Redesigning a two-helix minibinder against a YybH family protein

The target is a YybH family protein from Robertkochia, and the sequence modelled may be only one domain of it.

Target sequence: MRRTFLGLFILSGVLLGSCSQEQSTVKPEMLTQEEVTQIRQEIMKHMEGVVEGIETNDPEKLFRDFWRSDSATFFLNGVQMKGFDQIMNGFSQGMETRKNTNLELTAEEIVVLDRHAAMHLAEFTNAMQLANDTTVTVAGYWSAVFKKLDGQWKVVHVHESFNPSE

The site is a patch where a helix, running through the target's Q86, G90, Q93, G94 and T97, lies beside strands that present L76, V79, M81, M128, L130, T134 and V136. The strands are mostly greasy, while the helix edge and the loops at N77, R98, A131 and N132 offer polar groups. The binder is a 68-residue minibinder that meets this patch with two helices.

Starting binder: MYRLRLEDREIFEAAADHLKDYVADVSDDDEGYLVIEFETEEDAFAVKVVLAGVGAEAFVTTKDDDDE

In the starting model, the binder's helix 1 used E10, A14, A15 and H18, and its helix 2 used F45, K48, V49, V50, A52 and V54. All structures here are models, and each verdict on binding is a computed prediction, not a measurement. Each design was built on the current lead, which at first was the starting binder.

The first design combined E10Y and V54L. The binder's E10 had hydrogen bonded to the target's T134, and its V54 had packed against M128 and L130. With both replacements in place, the target was predicted to be engaged far worse than by the current lead, which stayed as it was. The model gave no trustworthy placement, so the contacts cannot say which replacement was at fault.

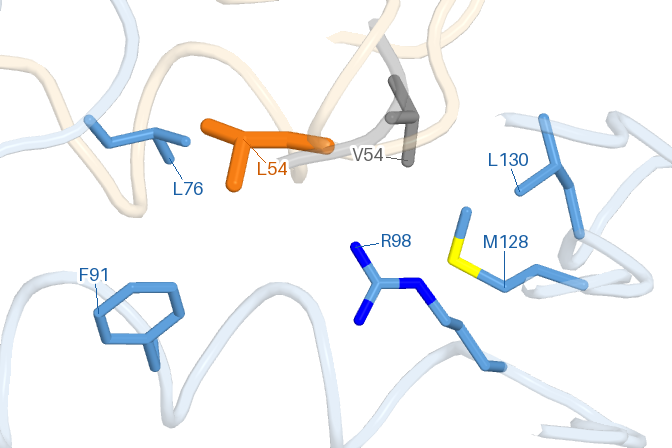
Close-up of V54L near the target's L76, F91, R98, M128 and L130, with the old side chain gray, the new one orange and the target's residues blue. Only one of the repeated predictions is pictured each time, with dashes for its possible hydrogen bonds; a bond that most other predictions lack is treated as absent in the text.

The second design paired E10Y with H18D. H18, one of the binder's helix 1 residues, had hydrogen bonded to the backbone of the target's Q93 and rested on E96 and T97. The complex was predicted to form much less readily, and the lead was kept. Again the pose was too uncertain to read. Tyrosine does give up the negative charge of E10, but that is only a possible factor.

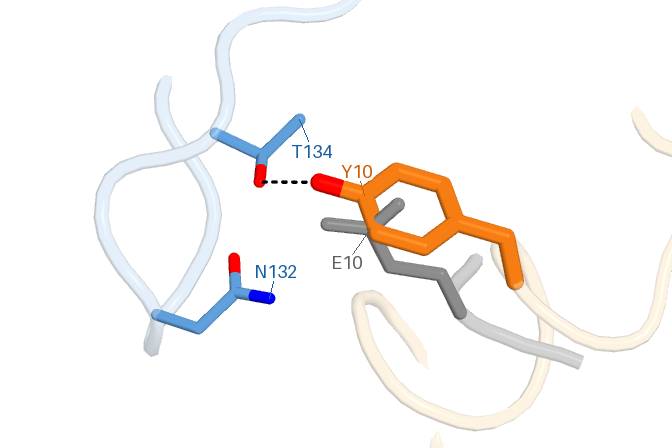
Close-up of E10Y with the target's N132 and T134.

The third design joined E10Y to D21K, a replacement on helix 1 at a residue with no steady contact to the target. This pair was predicted to leave the binder far less sticky toward the target, so the lead stood. K21 formed a salt bridge with the target's E96, as opposite charges allow, but Y10 made no steady contact and A14 lost both its packing on T134 and its backbone hydrogen bond with A131. One new charge pair probably did not repay those losses.

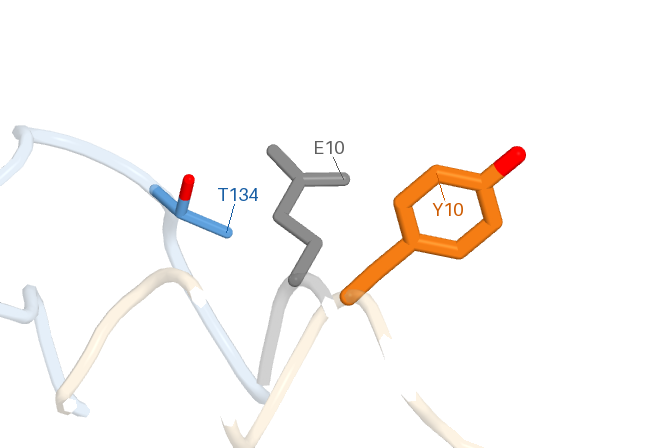
Close-up of E10Y with the target's T134.

Next came V49A with A52V, both on helix 2. V49 had packed on the target's M81 and G90, and A52 on L76 and V79. The prediction was that the target would be engaged far worse than by the lead, which did not change. V52 kept its neighbors and added N77, but A49 made only a faint contact with V79. The smaller side chain probably left M81 poorly covered.

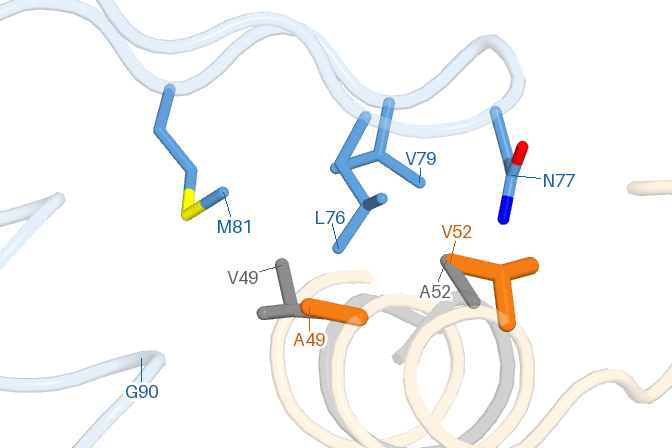
Close-up of A52V and V49A with the target's L76, N77, V79, M81 and G90.

A15S and V49N followed. A15, on helix 1, had made a backbone hydrogen bond to the target's T97, while V49 covered M81 and G90. The complex was expected to form much less readily, and the lead remained. S15 packed on T97 without that hydrogen bond, and N49 still touched M81 but not G90. A polar asparagine is probably a poor partner for greasy M81, though the serine may also have contributed.

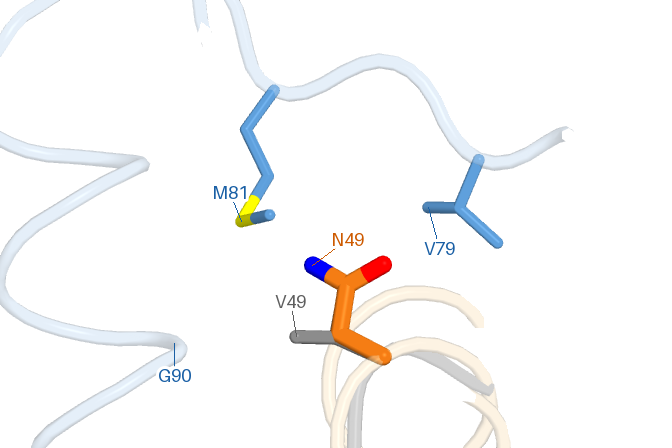
Close-up of V49N with the target's V79, M81 and G90.

The next design carried E10D and A52G, altering the residue that bonded to T134 and the one that packed on L76 and V79. It was predicted to be far less sticky toward the target, and the lead was retained. No reliable pose emerged. Glycine has no side chain to offer L76 and V79 and tends to loosen a helix, which may be part of the reason.

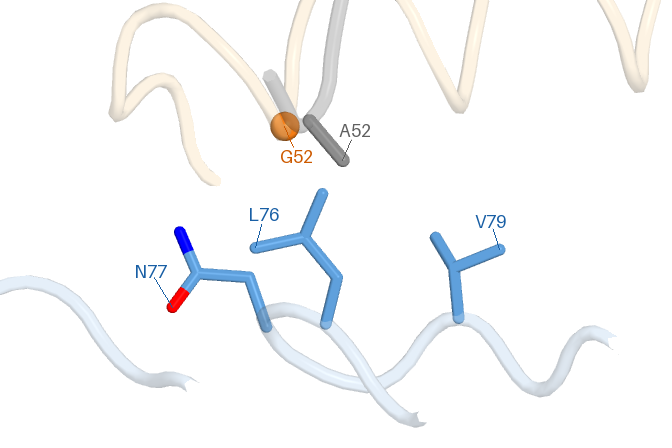
Close-up of A52G with the target's L76, N77 and V79.

A14M and V54Y were then tried together. A14 had packed on the target's L130 and T134 and shared a backbone hydrogen bond with A131; V54 had packed on M128 and L130. The modelled target was engaged far worse than by the lead, which was kept. Yet Y54 hydrogen bonded to T97 and packed on R98, M128, L130 and V136. Meanwhile M14 lost the A131 bond, and A15 and H18 lost theirs to T97 and Q93. The extra bulk may have disturbed helix 1, so a richer set of contacts at one position did not carry the design.

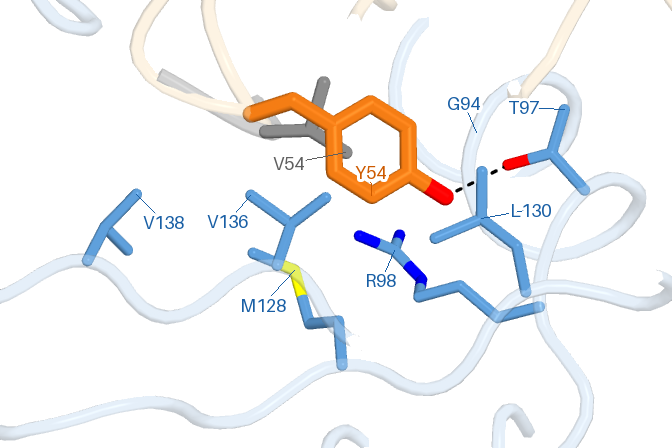
Close-up of V54Y with the target's G94, T97, R98, M128, L130, V136 and V138.

E10H came with A15S, replacing the side chain that held T134 and the alanine whose backbone bonded to T97. The complex was predicted to form less readily, a plain loss rather than a large one, and the lead stayed. H10 found no steady partner, and S15 packed on T97 but lost the backbone bond. Y22 gained packing on Q93, which evidently did not compensate.

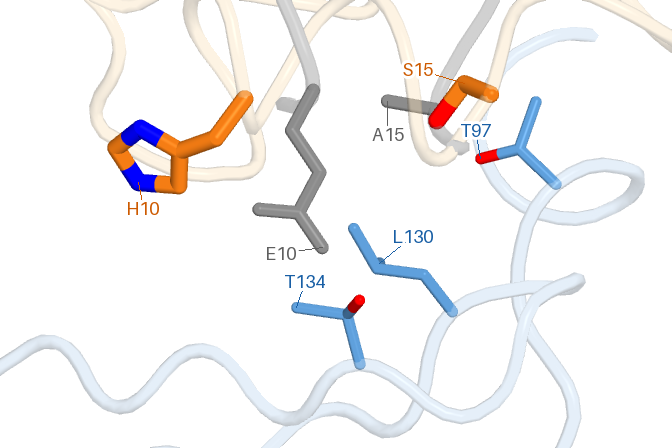
Close-up of A15S and E10H with the target's T97, L130 and T134.

The following design had A14L and A46I. A14 sat against L130 and T134, while A46, on helix 2, had only grazed the target's Q93. The pair was predicted to make the binder far less sticky, leaving the lead in place. L14 still packed on L130 and T134, and I46 now packed on Q93, but the backbone bonds to A131 and T97 disappeared. The larger side chains may have held the helices too far off for those bonds.

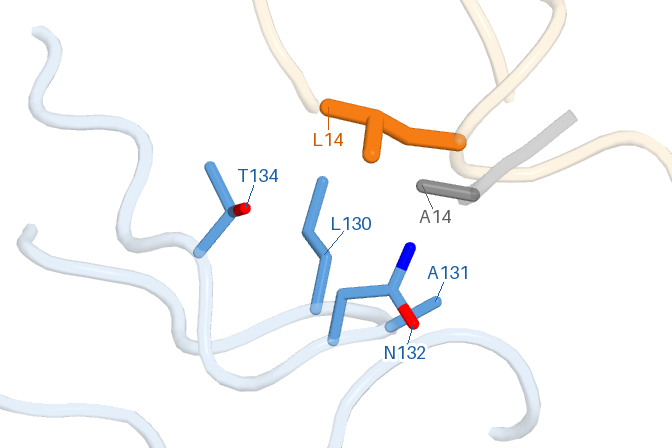
Close-up of A14L with the target's L130, A131, N132 and T134.

A14G and A52L went the other way at position 14, removing the side chain that touched L130 and T134, while enlarging the one at 52 that packed on L76 and V79. The target was predicted to be engaged far worse than by the lead, which was unchanged. G14 kept the backbone bond with A131 but not the packing, and L52 kept V79 but lost L76. The missing methyl group at 14 and the added bulk at 52 are both plausible causes.

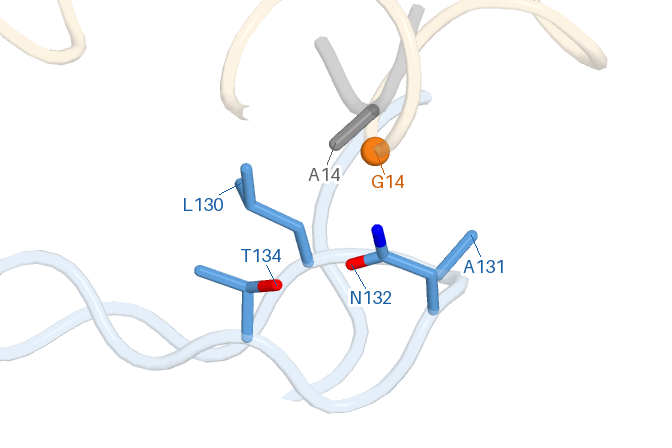
Close-up of A14G with the target's L130, A131, N132 and T134.

A14E and A52G placed a charge where alanine had met L130 and T134, and removed the side chain facing L76 and V79. The complex was predicted to form much less readily, so the lead held. No pose could be relied on, but a charged side chain is an unlikely match for greasy L130.

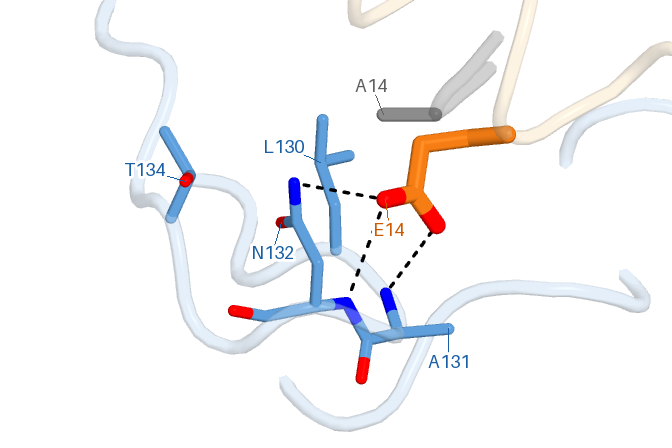
Close-up of A14E with the target's L130, A131, N132 and T134.

H18Y and V54N changed the histidine bonded to the backbone of Q93 and the valine against M128 and L130. The binder was predicted to be about as sticky as before, and the lead was not replaced. Y18 packed on Q93, E96 and T97, and N54 hydrogen bonded to T97 and R98 while keeping L130 but losing M128. Helix 1 gave up its backbone bonds to A131 and T97. Gains and losses seem to have roughly balanced.

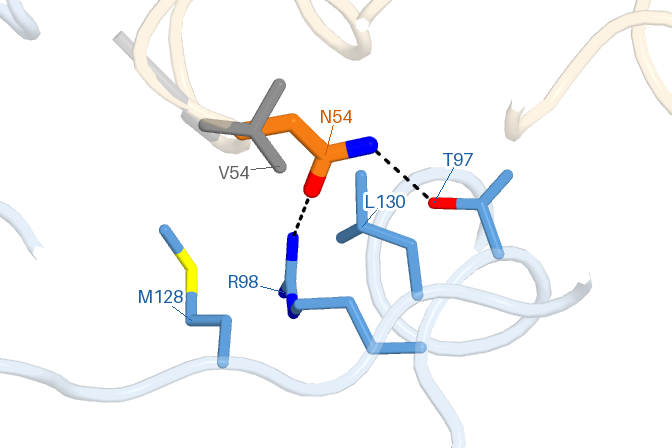
Close-up of V54N with the target's T97, R98, M128 and L130.

A14I and V49D put a branched, greasy side chain at the L130 and T134 contact and an acid at the M81 and G90 contact. The target was predicted to be engaged far worse than by the lead, which stayed. The pose was not dependable. Burying a charge against M81 is costly, which may explain part of the drop.

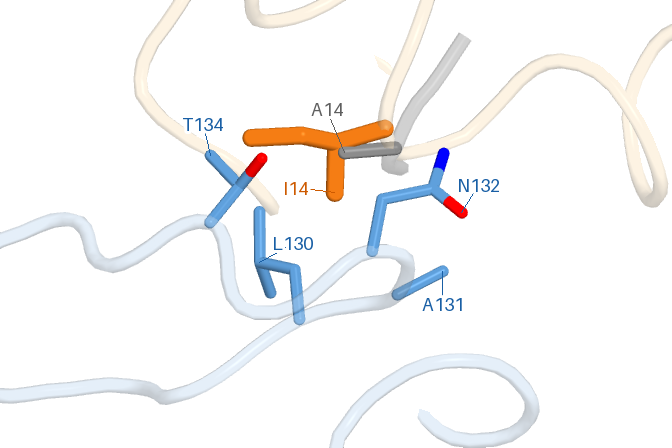
Close-up of A14I, laid onto the earlier design's pose, with the target's L130, A131, N132 and T134.

H18D and V54L, each seen earlier beside E10Y, were now combined. H18 still held the backbone of Q93, and V54 still lay on M128 and L130. This complex was predicted to form more readily, and the design became the current lead. D18 hydrogen bonded to T97 and to the backbone of A131, and L54 reached V136 as well as M128 and L130. A14 now made a backbone hydrogen bond to N132, and A52 one to N77. A short acid among polar groups and a larger greasy side chain on the strands both suit their surroundings, though the two effects were not separated.

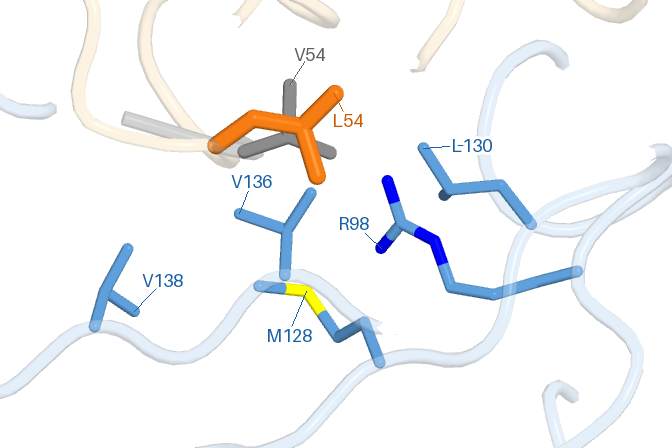
Close-up of V54L with the target's R98, M128, L130, V136 and V138.

On this new lead, K48L and A52P were tried. K48, on helix 2, had packed on V79, and A52 on L76 and V79 with its backbone bonded to N77. The design was predicted to be far less sticky, and the lead was kept. The pose could not be trusted. Proline fits poorly within a helix, a likely contributor.

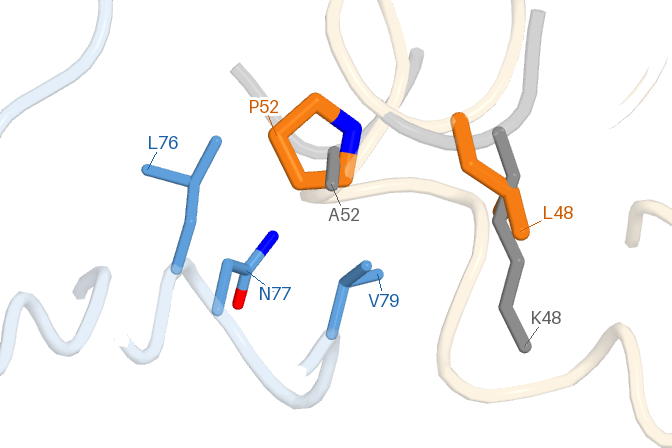
Close-up of A52P and K48L, laid onto the earlier design's pose, with the target's L76, N77 and V79.

A14V and A52M enlarged two alanines: A14, which packed on T134 and bonded through its backbone to N132, and A52 beside L76 and V79. The target was predicted to be engaged far worse than by the lead, which remained. V14 kept both contacts, and M52 kept N77 and V79 but lost L76. That one lost contact hardly accounts for so large a drop; crowding is possible.

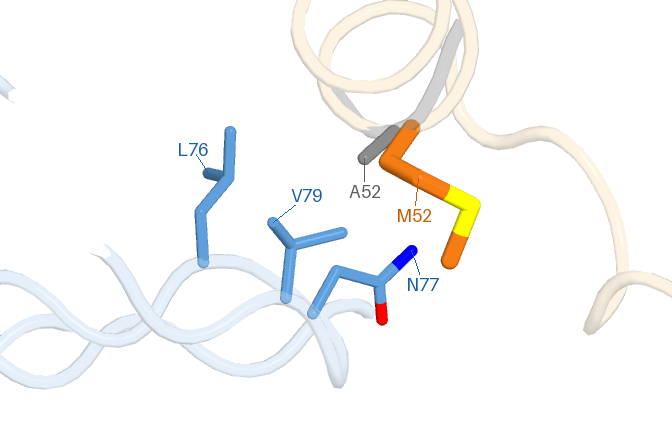
Close-up of A52M with the target's L76, N77 and V79.

K48F and F59Y altered the lysine lying on V79 and a loop residue with no steady contact to the target. The complex was predicted to form much less readily, and the lead did not move. With no dependable pose, the cause stays open, though phenylalanine does discard the lysine's charge.

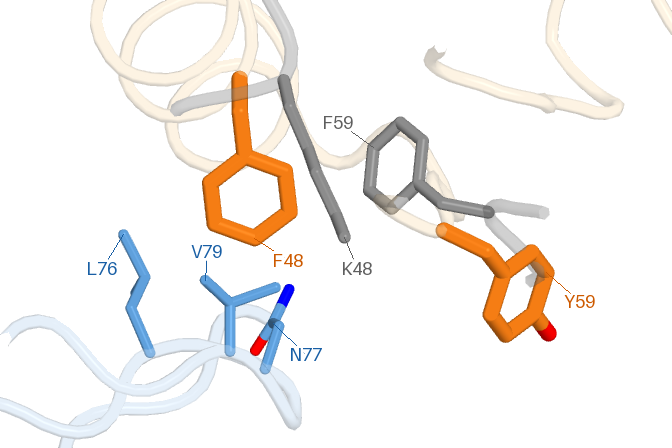
Close-up of K48F and F59Y with the target's L76, N77 and V79.

Y22F and V50I were gentler replacements. Y22, on helix 1, packed on Q93, and V50, on helix 2, made slight contact with G94 and R98. The binder was predicted to be neither clearly more nor less sticky, and the lead was retained. F22 still packed on Q93, so the tyrosine's hydroxyl seemed dispensable for that contact, while I50 packed more firmly on G94.

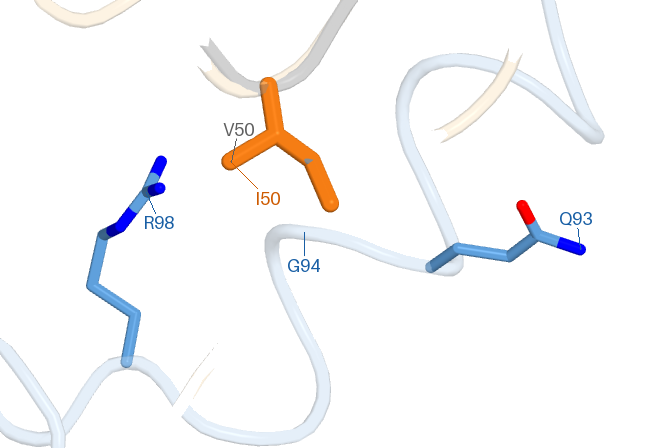
Close-up of V50I with the target's Q93, G94 and R98.

V50I returned with G55S. V50 still met G94 only lightly, and G55, in the loop after helix 2, brushed N77, V138 and F162. The target was predicted to be engaged better than by the lead, and this design took its place. I50 packed on G94, S55 made a backbone hydrogen bond to N77 in place of the one from A56, A56 packed on F162, and I11 packed on V136. The added greasy contacts probably helped, but the share owed to each replacement is unknown.

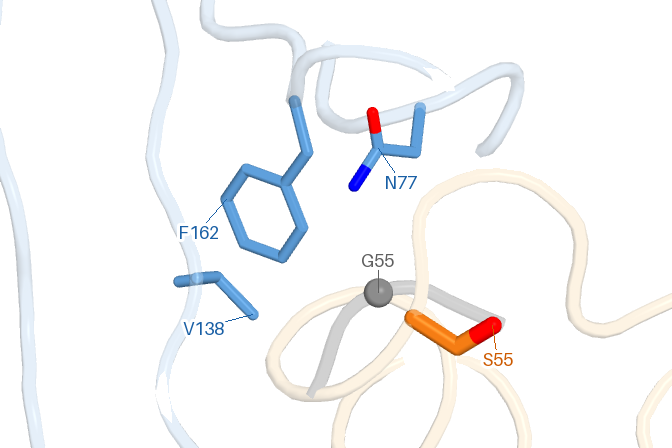
Close-up of G55S with the target's N77, V138 and F162.

That last design was the best overall, carrying H18D, V50I, V54L and G55S. It was predicted to bind far better than the starting binder, with a confidently modelled interface.

Final binder: MYRLRLEDREIFEAAADDLKDYVADVSDDDEGYLVIEFETEEDAFAVKVILAGLSAEAFVTTKDDDDE

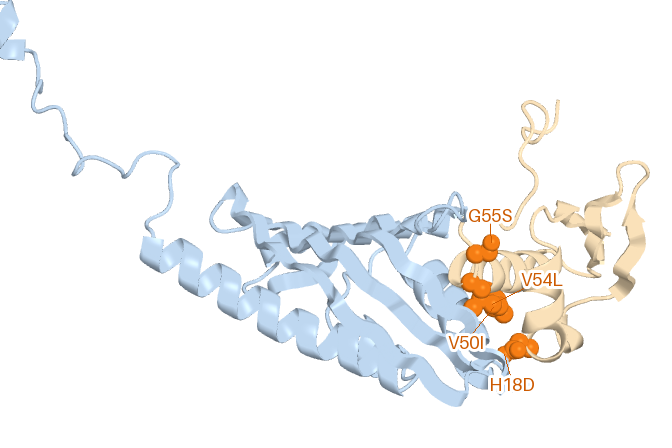
The whole final complex, with the target pale blue, the binder pale orange and the side chains that differ from the start shown as orange spheres.

Taken together, the predictions favor a binder that fits closely against the target's greasy strands and saves polar groups for the helix edge and loops. At binder position 54, leucine suits M128, L130 and V136; asparagine held even beside H18Y, while tyrosine came with a large loss beside A14M. At 18, a short acid can serve T97 and the backbone of A131. At 50, isoleucine covers G94 and was at least tolerated in both pairings. Serine at 55 is worth keeping, though its own effect was never isolated.

Alanine is the safest choice at 14 and 52. Every replacement there, whether larger, smaller or charged, accompanied a large predicted loss, always alongside a second change. Valine at 49 should stay greasy and of similar size to cover M81 and G90, since alanine, asparagine and aspartate all came with large losses. The lysine at 48 is best left alone, as is A15, whose replacement by serine twice accompanied a loss. Replacing E10 also fared badly in every pairing, although its bond to T134 is absent from the final interface, so its role remains unclear. Above all, the predictions advise against bulk or charge where the helices lie close to the strands, and against counting a single new contact as a gain when the backbone bonds around it are lost.